Shaping a nanobody against the phosphocarrier protein HPr

The starting design is a nanobody set against HPr, a bacterial phosphate-transfer protein from the Terrabacteria group. All structures and binding changes here are computed, not measured.

Target: MPEIKVRIASPVGLHARPASQFVKAAARHGGPVSIARPGAEPVDARSMLSVLSLAIGHGEEVVITAEGDNADATLAELSRLVSTADA

Starting nanobody: QVQLVESGGGSVQAGGSLRLSCVASGDTLIIYIMGWFRQAPGKEREGVAALDVGSGETYYADSVKGRFTVSLDNAKNTVYLQMNSLKPEDTALYYCAAIGAIPIGGGRARNKIYWGQGTQVTVSA

Backbone model:
């Protein structure tokens, strides 16, 4: 099951617009997508409420996992979205 | 220290309505999200509804869409949850939550989530 570790570059962390963009991209994937703090239970990355509940801040590392066809491409897109600083 | 105080919980029959309120007070921080989570006995806490303070966008769990409405009164620092068409499965302890940040310079922030004490909602068949 493909996964990727990525550090959140957004100065405000993974909330508001950055979280909305992330969740929308995850929702376009044709299968499950999960996000977690390292070593913690994953939450549904396609659920805005679940992603917001992590309260991920700038510079924090997360683990993103995707299942199904095109999972590697989805992980690459999601990684790019959160690792590109956009103040 | 931010304090969140919930109110409006109680007991109602199925089909009824309740309105929850949550007043934020305490030390100033930049609040990005205010919302509601709930936990029923023997279950994990789940998200119910949230509101982006800046944009006004709202988010809902599928199980409550069309029945619950989250709203914000900025002047009173109060978030509301209007719960209509209540079902026994909505029975839970409802928590107010706020996600905010302390600016650390350069447009960066350190995020923190605050929780209220919870208010009980009980829906009888």
């Amino acid at each position: 099951m493909p996964e990727i570790k990525v550090r959140i570059a957004s100065p405000v962390g993974l909330h508001a617009r950055p979280a909305s963009q992330f969740v929308k991209a995850a929702a376009r994937h044709g299968g499950p997508v999960s996000i977690a703090r390292p070593g913690a239970e994953p939450v549904d990355a396609r659920s805005m409420l679940s992603v917001l509940s992590l309260a991920i801040g700038h510079g924090e590392e997360v683990v993103i996992t995707a299942e199904g066809d095109n999972a590697d491409a989805t992980l690459a897109e999601l990684s790019r979205l959160v690792s590109t600083a956009d103040a | 220290q931010v304090q969140l105080v919930e109110s409006g919980g109680g007991s109602v029959q199925a089909g009824g309505s309740l309105r929850l309120s949550c007043v934020a007070s305490g030390d100033t921080l930049i609040i990005y999200i205010m919302g509601w989570f709930r936990q029923a006995p023997g279950k994990e806490r789940e998200g119910v509804a949230a509101l982006d303070v800046g944009s006004g966008e709202t988010y809902y769990a599928d199980s409550v869409k069309g029945r619950f409405t989250v709203s914000l009164d900025n002047a009173k620092n109060t978030v509301y949850l209007q719960m209509n068409s209540l079902k026994p499965e909505d029975t839970a302890l409802y928590y107010c939550a706020a996600i905010g940040a302390i600016p650390i310079g350069g447009g960066r922030a350190r995020n923190k989530i605050y929780w209220g004490q919870g208010t009980q909602v009980t829906v009888s068949a």

Numbering runs sequentially along each chain. The binder's Ile33 (CDR1) and Ile99 (CDR3) meet Leu52 on a target helix, where its Tyr59 (CDR2) covers Met48 and Leu49 and its framework Phe37 rests on Ser53. Along the target's loops, binder Tyr32 lies against His15, and three CDR3 residues follow: Ile113 touches Ala55, Arg108 hydrogen-bonds to His58, and Asn111 to the backbone of Val12 and Ile56.

Each step mutates the parent, the best design so far. Mutations are always in the binder.

Problem: Would Ile33Leu, Ile99Phe and Gly107Lys help or hurt the predicted interaction?

Solution: Neither, really, so the parent stays. Leu33 and Phe99 meet the target's Leu52 as the isoleucines did, suggesting some tolerance among hydrophobic side chains. Lys107, like the glycine, only grazes target Pro11.

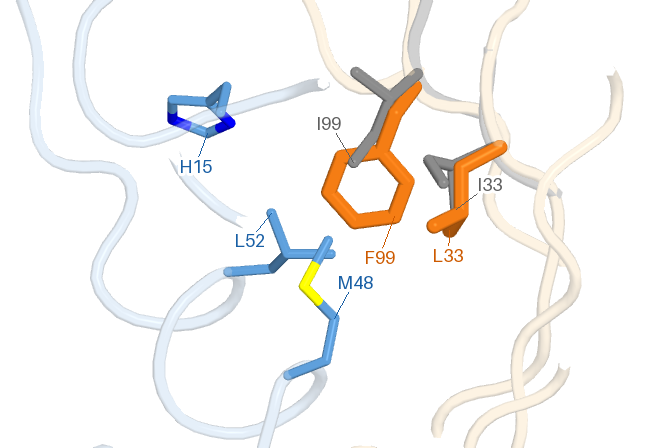
Ile99Phe and Ile33Leu near target His15, Met48 and Leu52, with the old binder laid onto the new pose (old side chains gray, new orange, target blue). Each close-up shows one of several predicted models, with close polar atoms joined by dashes; a bond that most other predictions lack is treated as absent in the text.

Problem: You are considering ordering the Tyr59Trp, Arg108Trp, Ile113Tyr variant. Is it predicted to bind better or worse than the parent?

Solution: Worse, and it is dropped. Larger aromatics replace three residues that contacted the target, and tryptophan may not reproduce arginine's hydrogen bond to target His58. No reliable pose emerges, so crowding is only a guess.

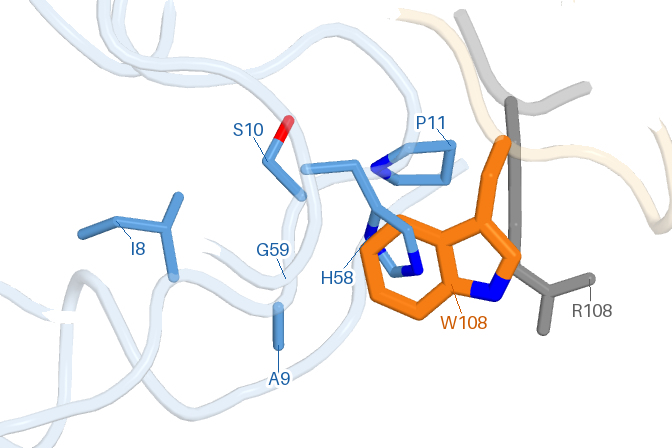
Arg108Trp near target Pro11 and His58, laid onto the parent's pose.

Problem: Describe the change in predicted affinity from Tyr32Arg, Ile99Val and Ile113Val.

Solution: It holds steady, and the parent stays. Arg32 gives up the tyrosine's contact with target His15, the shorter Val99 only brushes His15 and Leu52, and Val113 still reaches Ala55. The contacts do not explain why these losses cost so little.

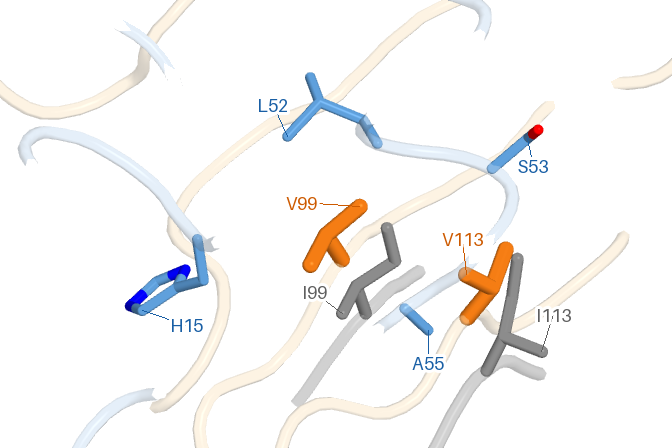
Ile99Val and Ile113Val with target His15, Leu52, Ser53 and Ala55.

Problem: Is the Pro103Arg, Ala109Gly, Asn111Val variant, altered only in CDR3, predicted to bind more strongly?

Solution: Yes, it appears to, and it becomes the parent. Val111 trades asparagine's backbone hydrogen bonds for packing against target His15, Ala55 and Gly57. Neither Arg103 nor Gly109 holds a steady contact, and binder Arg110 now comes near the like-charged target Arg37. A nonpolar fit at 111 is a plausible cause, though this step cannot isolate it.

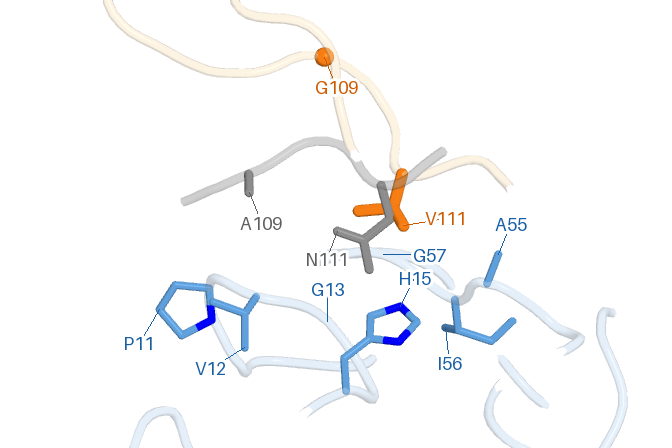
Asn111Val and Ala109Gly with target Pro11, Val12, His15, Ala55 and Gly57.

Problem: Is the design a worse predicted binder after Asp52Trp, Ile99Phe and Arg108Val?

Solution: Yes, far worse, with no dependable pose, and the parent stays. In the parent, binder Asp52 touches target Ala16, Ile99 sits among His15, Leu52 and Ala55, and Arg108 has no steady partner. Phe99 was tolerated earlier, which casts suspicion on the bulky tryptophan, although the parent has since changed.

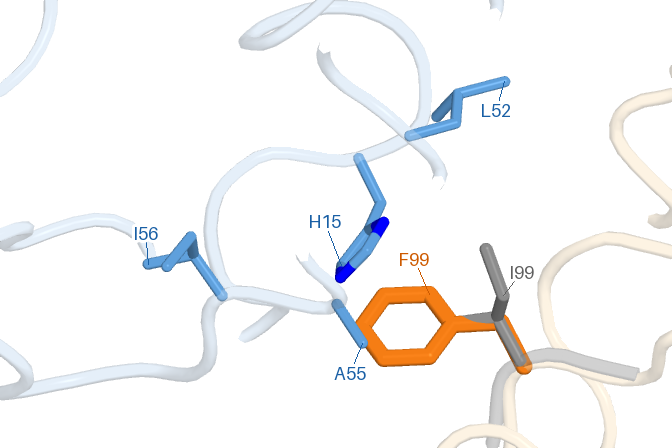
Ile99Phe near target His15, Leu52 and Ala55, laid onto the parent's pose.

Problem: Do Ile33Leu, Tyr59His and Ile99Tyr reduce the modelled hold on the target?

Solution: Yes, the hold is reduced, and the variant is set aside. All three original residues press on target Leu52, and their replacements yield no clear pose. Histidine and tyrosine may bring too much polarity to this greasy patch.

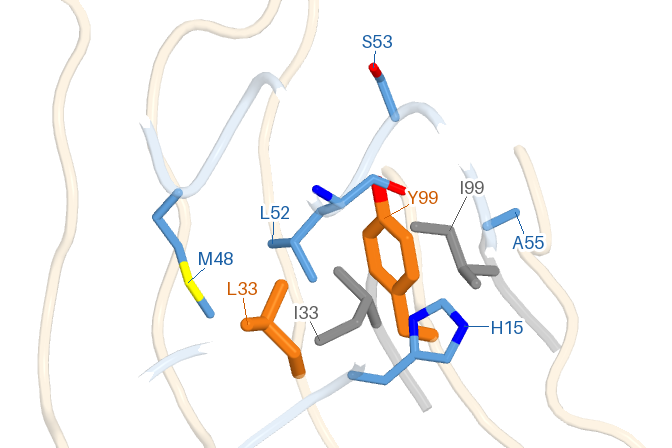
Ile99Tyr and Ile33Leu with target His15, Met48 and Leu52.

Problem: Would Ala50Lys, Asp52Tyr and Ile99Leu help or hurt predicted binding?

Solution: Hurt, badly, so none is kept. The binder's small Ala50 in CDR2 just reaches target Leu49 and Leu52, an awkward setting for a long, charged lysine. Tyrosine also adds bulk where Asp52 met target Ala16. With the pose uncertain, the conservative Leu99 cannot be judged separately.

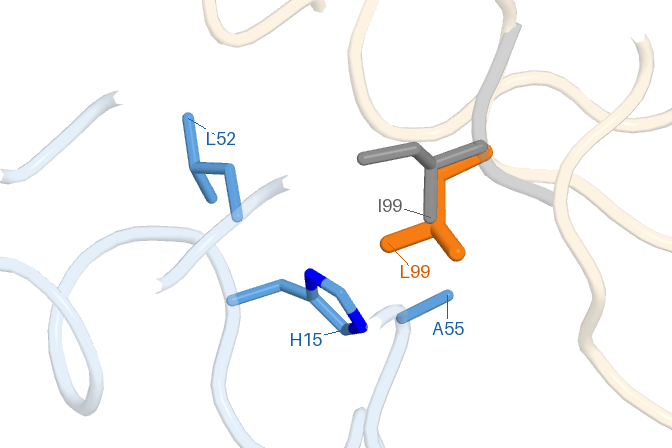
Ile99Leu near target His15, Leu52 and Ala55, laid onto the parent's pose.

Problem: Before ordering Tyr59Glu, Ile99Trp and Arg108Ser, should you expect better or worse binding?

Solution: Much worse; predicted binding drops, no pose is trustworthy, and the parent stays. Glutamate puts a charge where tyrosine covered target Met48, Leu49 and Leu52, while tryptophan may overfill the space beside His15.

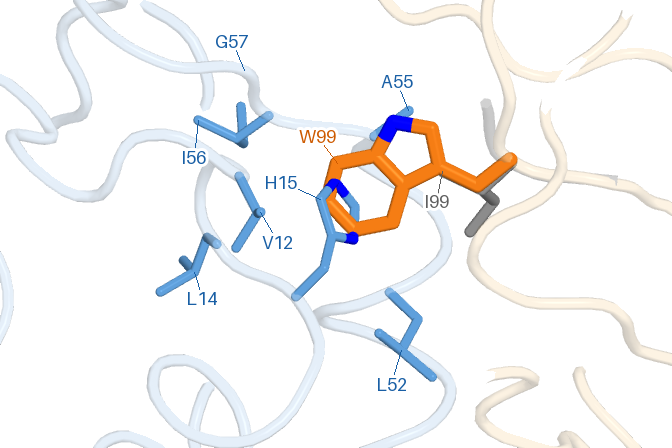
Ile99Trp near target His15, Leu52 and Ala55, laid onto the parent's pose.

Problem: How does predicted affinity change with Ile30Ser, Ile31Asn and Lys112Ile?

Solution: It rises sharply, giving a new parent. The two CDR1 positions have no steady target contact before or after, and CDR3 position 112 loses its faint touch on Ala55. Instead, the pose shifts. Binder Ile33 gains target His15 and Ala16, binder Ala101 gains Val12, and Arg110 leaves target Arg37. The binder's Asp52 and Ile99 let go of Ala16 and Ala55, respectively. The effect seems indirect, perhaps through loop shape.

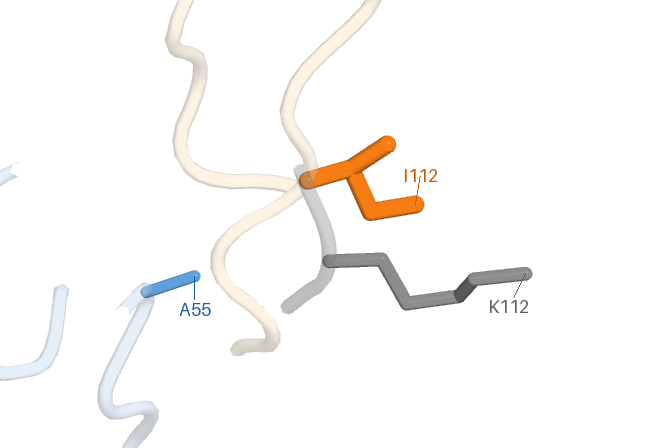
Lys112Ile with target Ala55.

Problem: Are Ala101Pro, Arg103Tyr and Gly109Arg predicted to strengthen binding?

Solution: No, it appears weaker, and the parent stays. Pro101 keeps alanine's contacts with target Val12 and His15, and position 103 remains unengaged. However, Gly109 had been making backbone hydrogen bonds with target Pro11 and His58, whereas Arg109 merely skims Pro11 and Val12. Glycine's flexibility may permit that pairing. Binder Ile99 also loses target Leu52, and Ile33 loses Ala16, though Tyr59 regains Leu49.

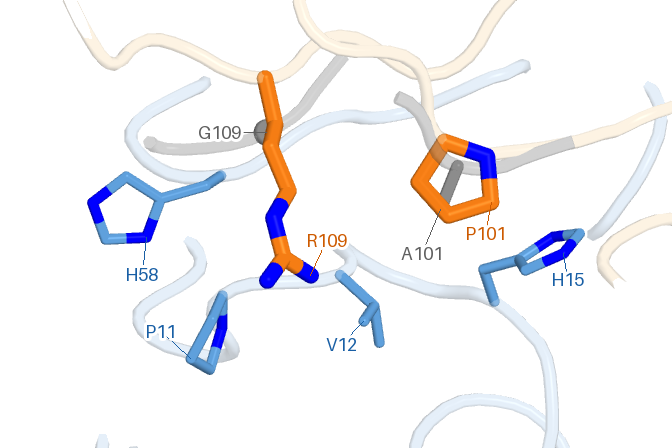
Gly109Arg and Ala101Pro with target Pro11, Val12, His15 and His58.

Problem: Do Ile33Arg, Tyr59Leu and Gly107His make a worse binder in the prediction?

Solution: Yes, far worse, without a credible pose, and they are discarded. Ile33 nestles among target His15, Ala16 and Leu52, where burying arginine's charge is probably costly. Tyr59's ring also leaves target Met48, and histidine adds bulk near Pro11 and His58.

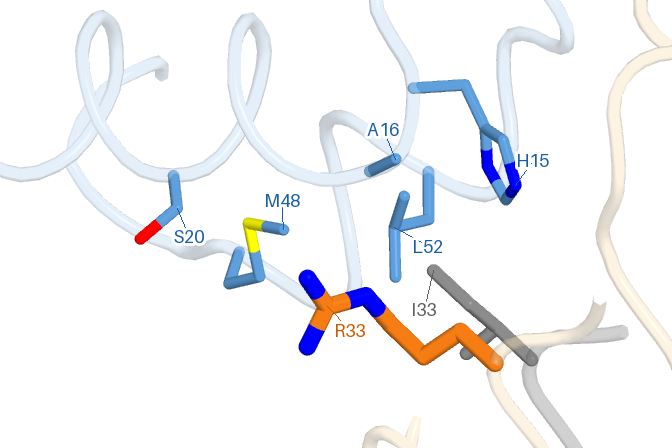
Ile33Arg with target His15, Ala16, Met48 and Leu52.

Problem: Is the computed hold on the target reduced by Ser55Ala, Gly100Trp and Arg108Pro?

Solution: Yes, greatly, and the parent stays. Binder position 55 remains out of steady contact, and Trp100 grazes target His15 as glycine did. Arg108 lay against target His58, which proline hardly reaches. Proline might also distort the backbone next to Gly109, but the visible changes are small for so large a fall.

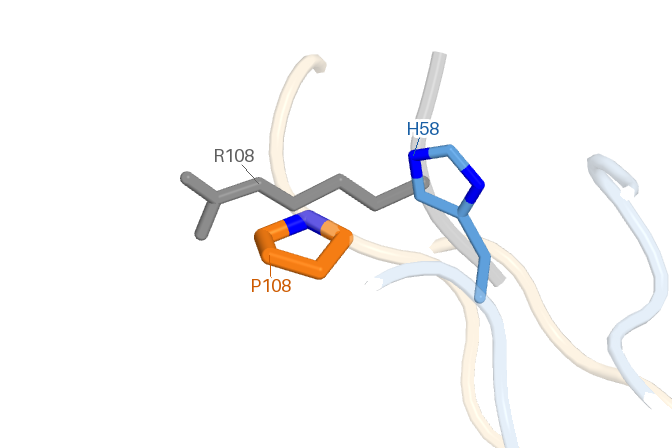
Arg108Pro with target His58.

Problem: Would Tyr59Leu, Arg108Tyr and Ile113Ser help or hurt the modelled interaction?

Solution: Hurt, severely, and the variant is dropped. The original residues touch target Met48, His58, and the Ser53 and Ala55 pair, respectively; the variant has no convincing pose. Valine was tolerated at 113, but small, polar serine may offer too little packing surface.

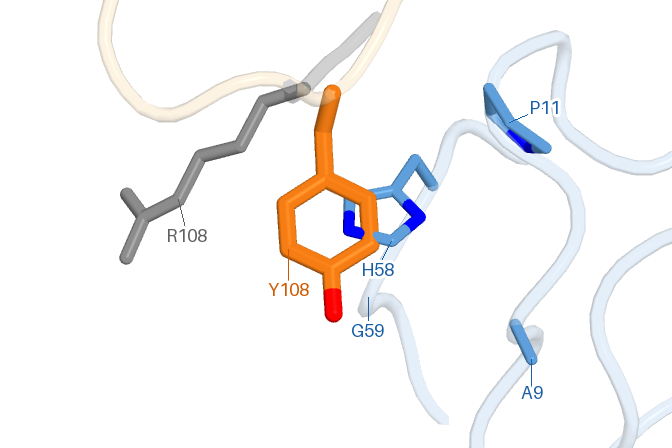
Arg108Tyr near target Pro11 and His58, laid onto the parent's pose.

Problem: If you order Ile99Thr, Arg103Lys and Gly107Asp, is the prediction better or worse binding?

Solution: Worse, so the parent stays. Thr99 hydrogen-bonds to target His15 but gives up isoleucine's packing on His15 and Leu52. Lys103 stays unengaged, and Asp107 only brushes target His58. Elsewhere, binder Val111 gains target His15 while Ile33 loses Ala16. New hydrogen bonds apparently need not repay lost nonpolar contact.

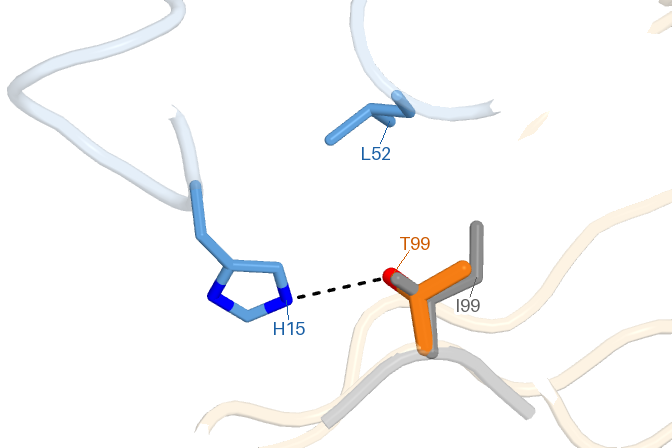
Ile99Thr with target His15 and Leu52.

Problem: Describe what Ala50Val, Tyr59Thr and Arg108Val do to predicted affinity.

Solution: It falls steeply, no pose is well defined, and none is kept. Valine adds bulk beside target Leu49, while short, branched side chains replace the long ones that reached target Met48 and His58. Lost reach is one possible explanation.

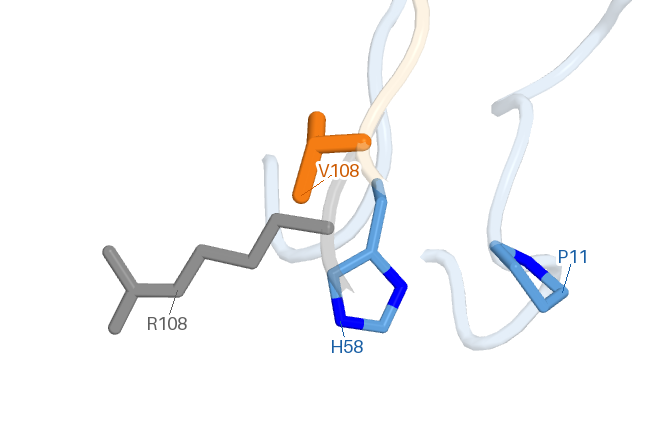
Arg108Val with target Pro11 and His58.

Problem: Is the Gly54Arg, Gly100Arg, Ile104Gly variant predicted to bind more strongly?

Solution: Yes, it appears to, and all three are kept. Position 54 in CDR2 and position 104 in CDR3 have no steady target contact before or after, and Arg100 skims target His15 as glycine did. The contacts do not explain the gain.

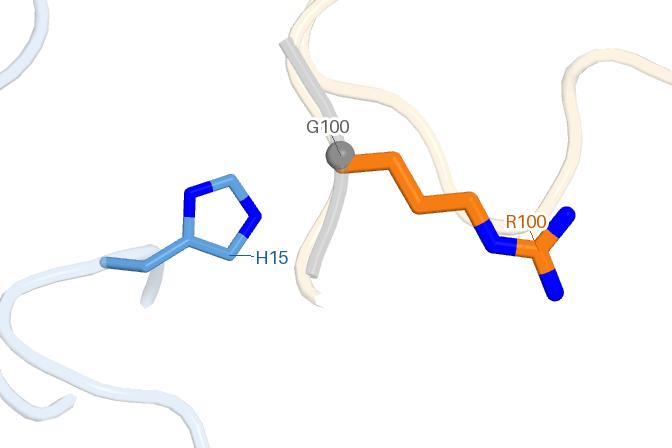
Gly100Arg with target His15.

That variant is the best overall, predicted to bind far better than the start and with a confidently modelled interface. It carries Ile30Ser, Ile31Asn, Gly54Arg, Gly100Arg, Pro103Arg, Ile104Gly, Ala109Gly, Asn111Val and Lys112Ile.

Final nanobody: QVQLVESGGGSVQAGGSLRLSCVASGDTLSNYIMGWFRQAPGKEREGVAALDVRSGETYYADSVKGRFTVSLDNAKNTVYLQMNSLKPEDTALYYCAAIRAIRGGGGRGRVIIYWGQGTQVTVSA

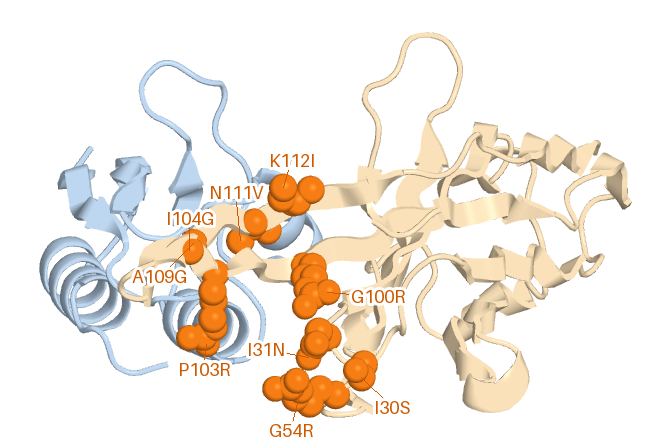
The final complex, with target pale blue, binder pale orange and side chains that differ from the start as orange spheres.

For this target, the predictions favor compact nonpolar side chains around its His15 and Leu52. The binder's Ile33 and Ile99 touch both, Ala101 meets Val12 and His15, and Val111 meets His15, Ala55 and Ile56. Binder Phe37 and Ile113 cover target Ser53, Tyr59 covers Met48, and a flexible Gly109 pairs with the backbone of His58.

The predictions also favor keeping binder Tyr59 and Arg108, since every variant replacing either fares worse, although Arg108 is not among the final design's main contacts. They argue against charge at binder position 33, polar residues at 99 and bulk at 50 or 52. Because mutations always come in threes, these are inferences about individual positions. Loop residues outside the interface deserve attention too, as the largest predicted gain comes from mutations that make no steady target contact.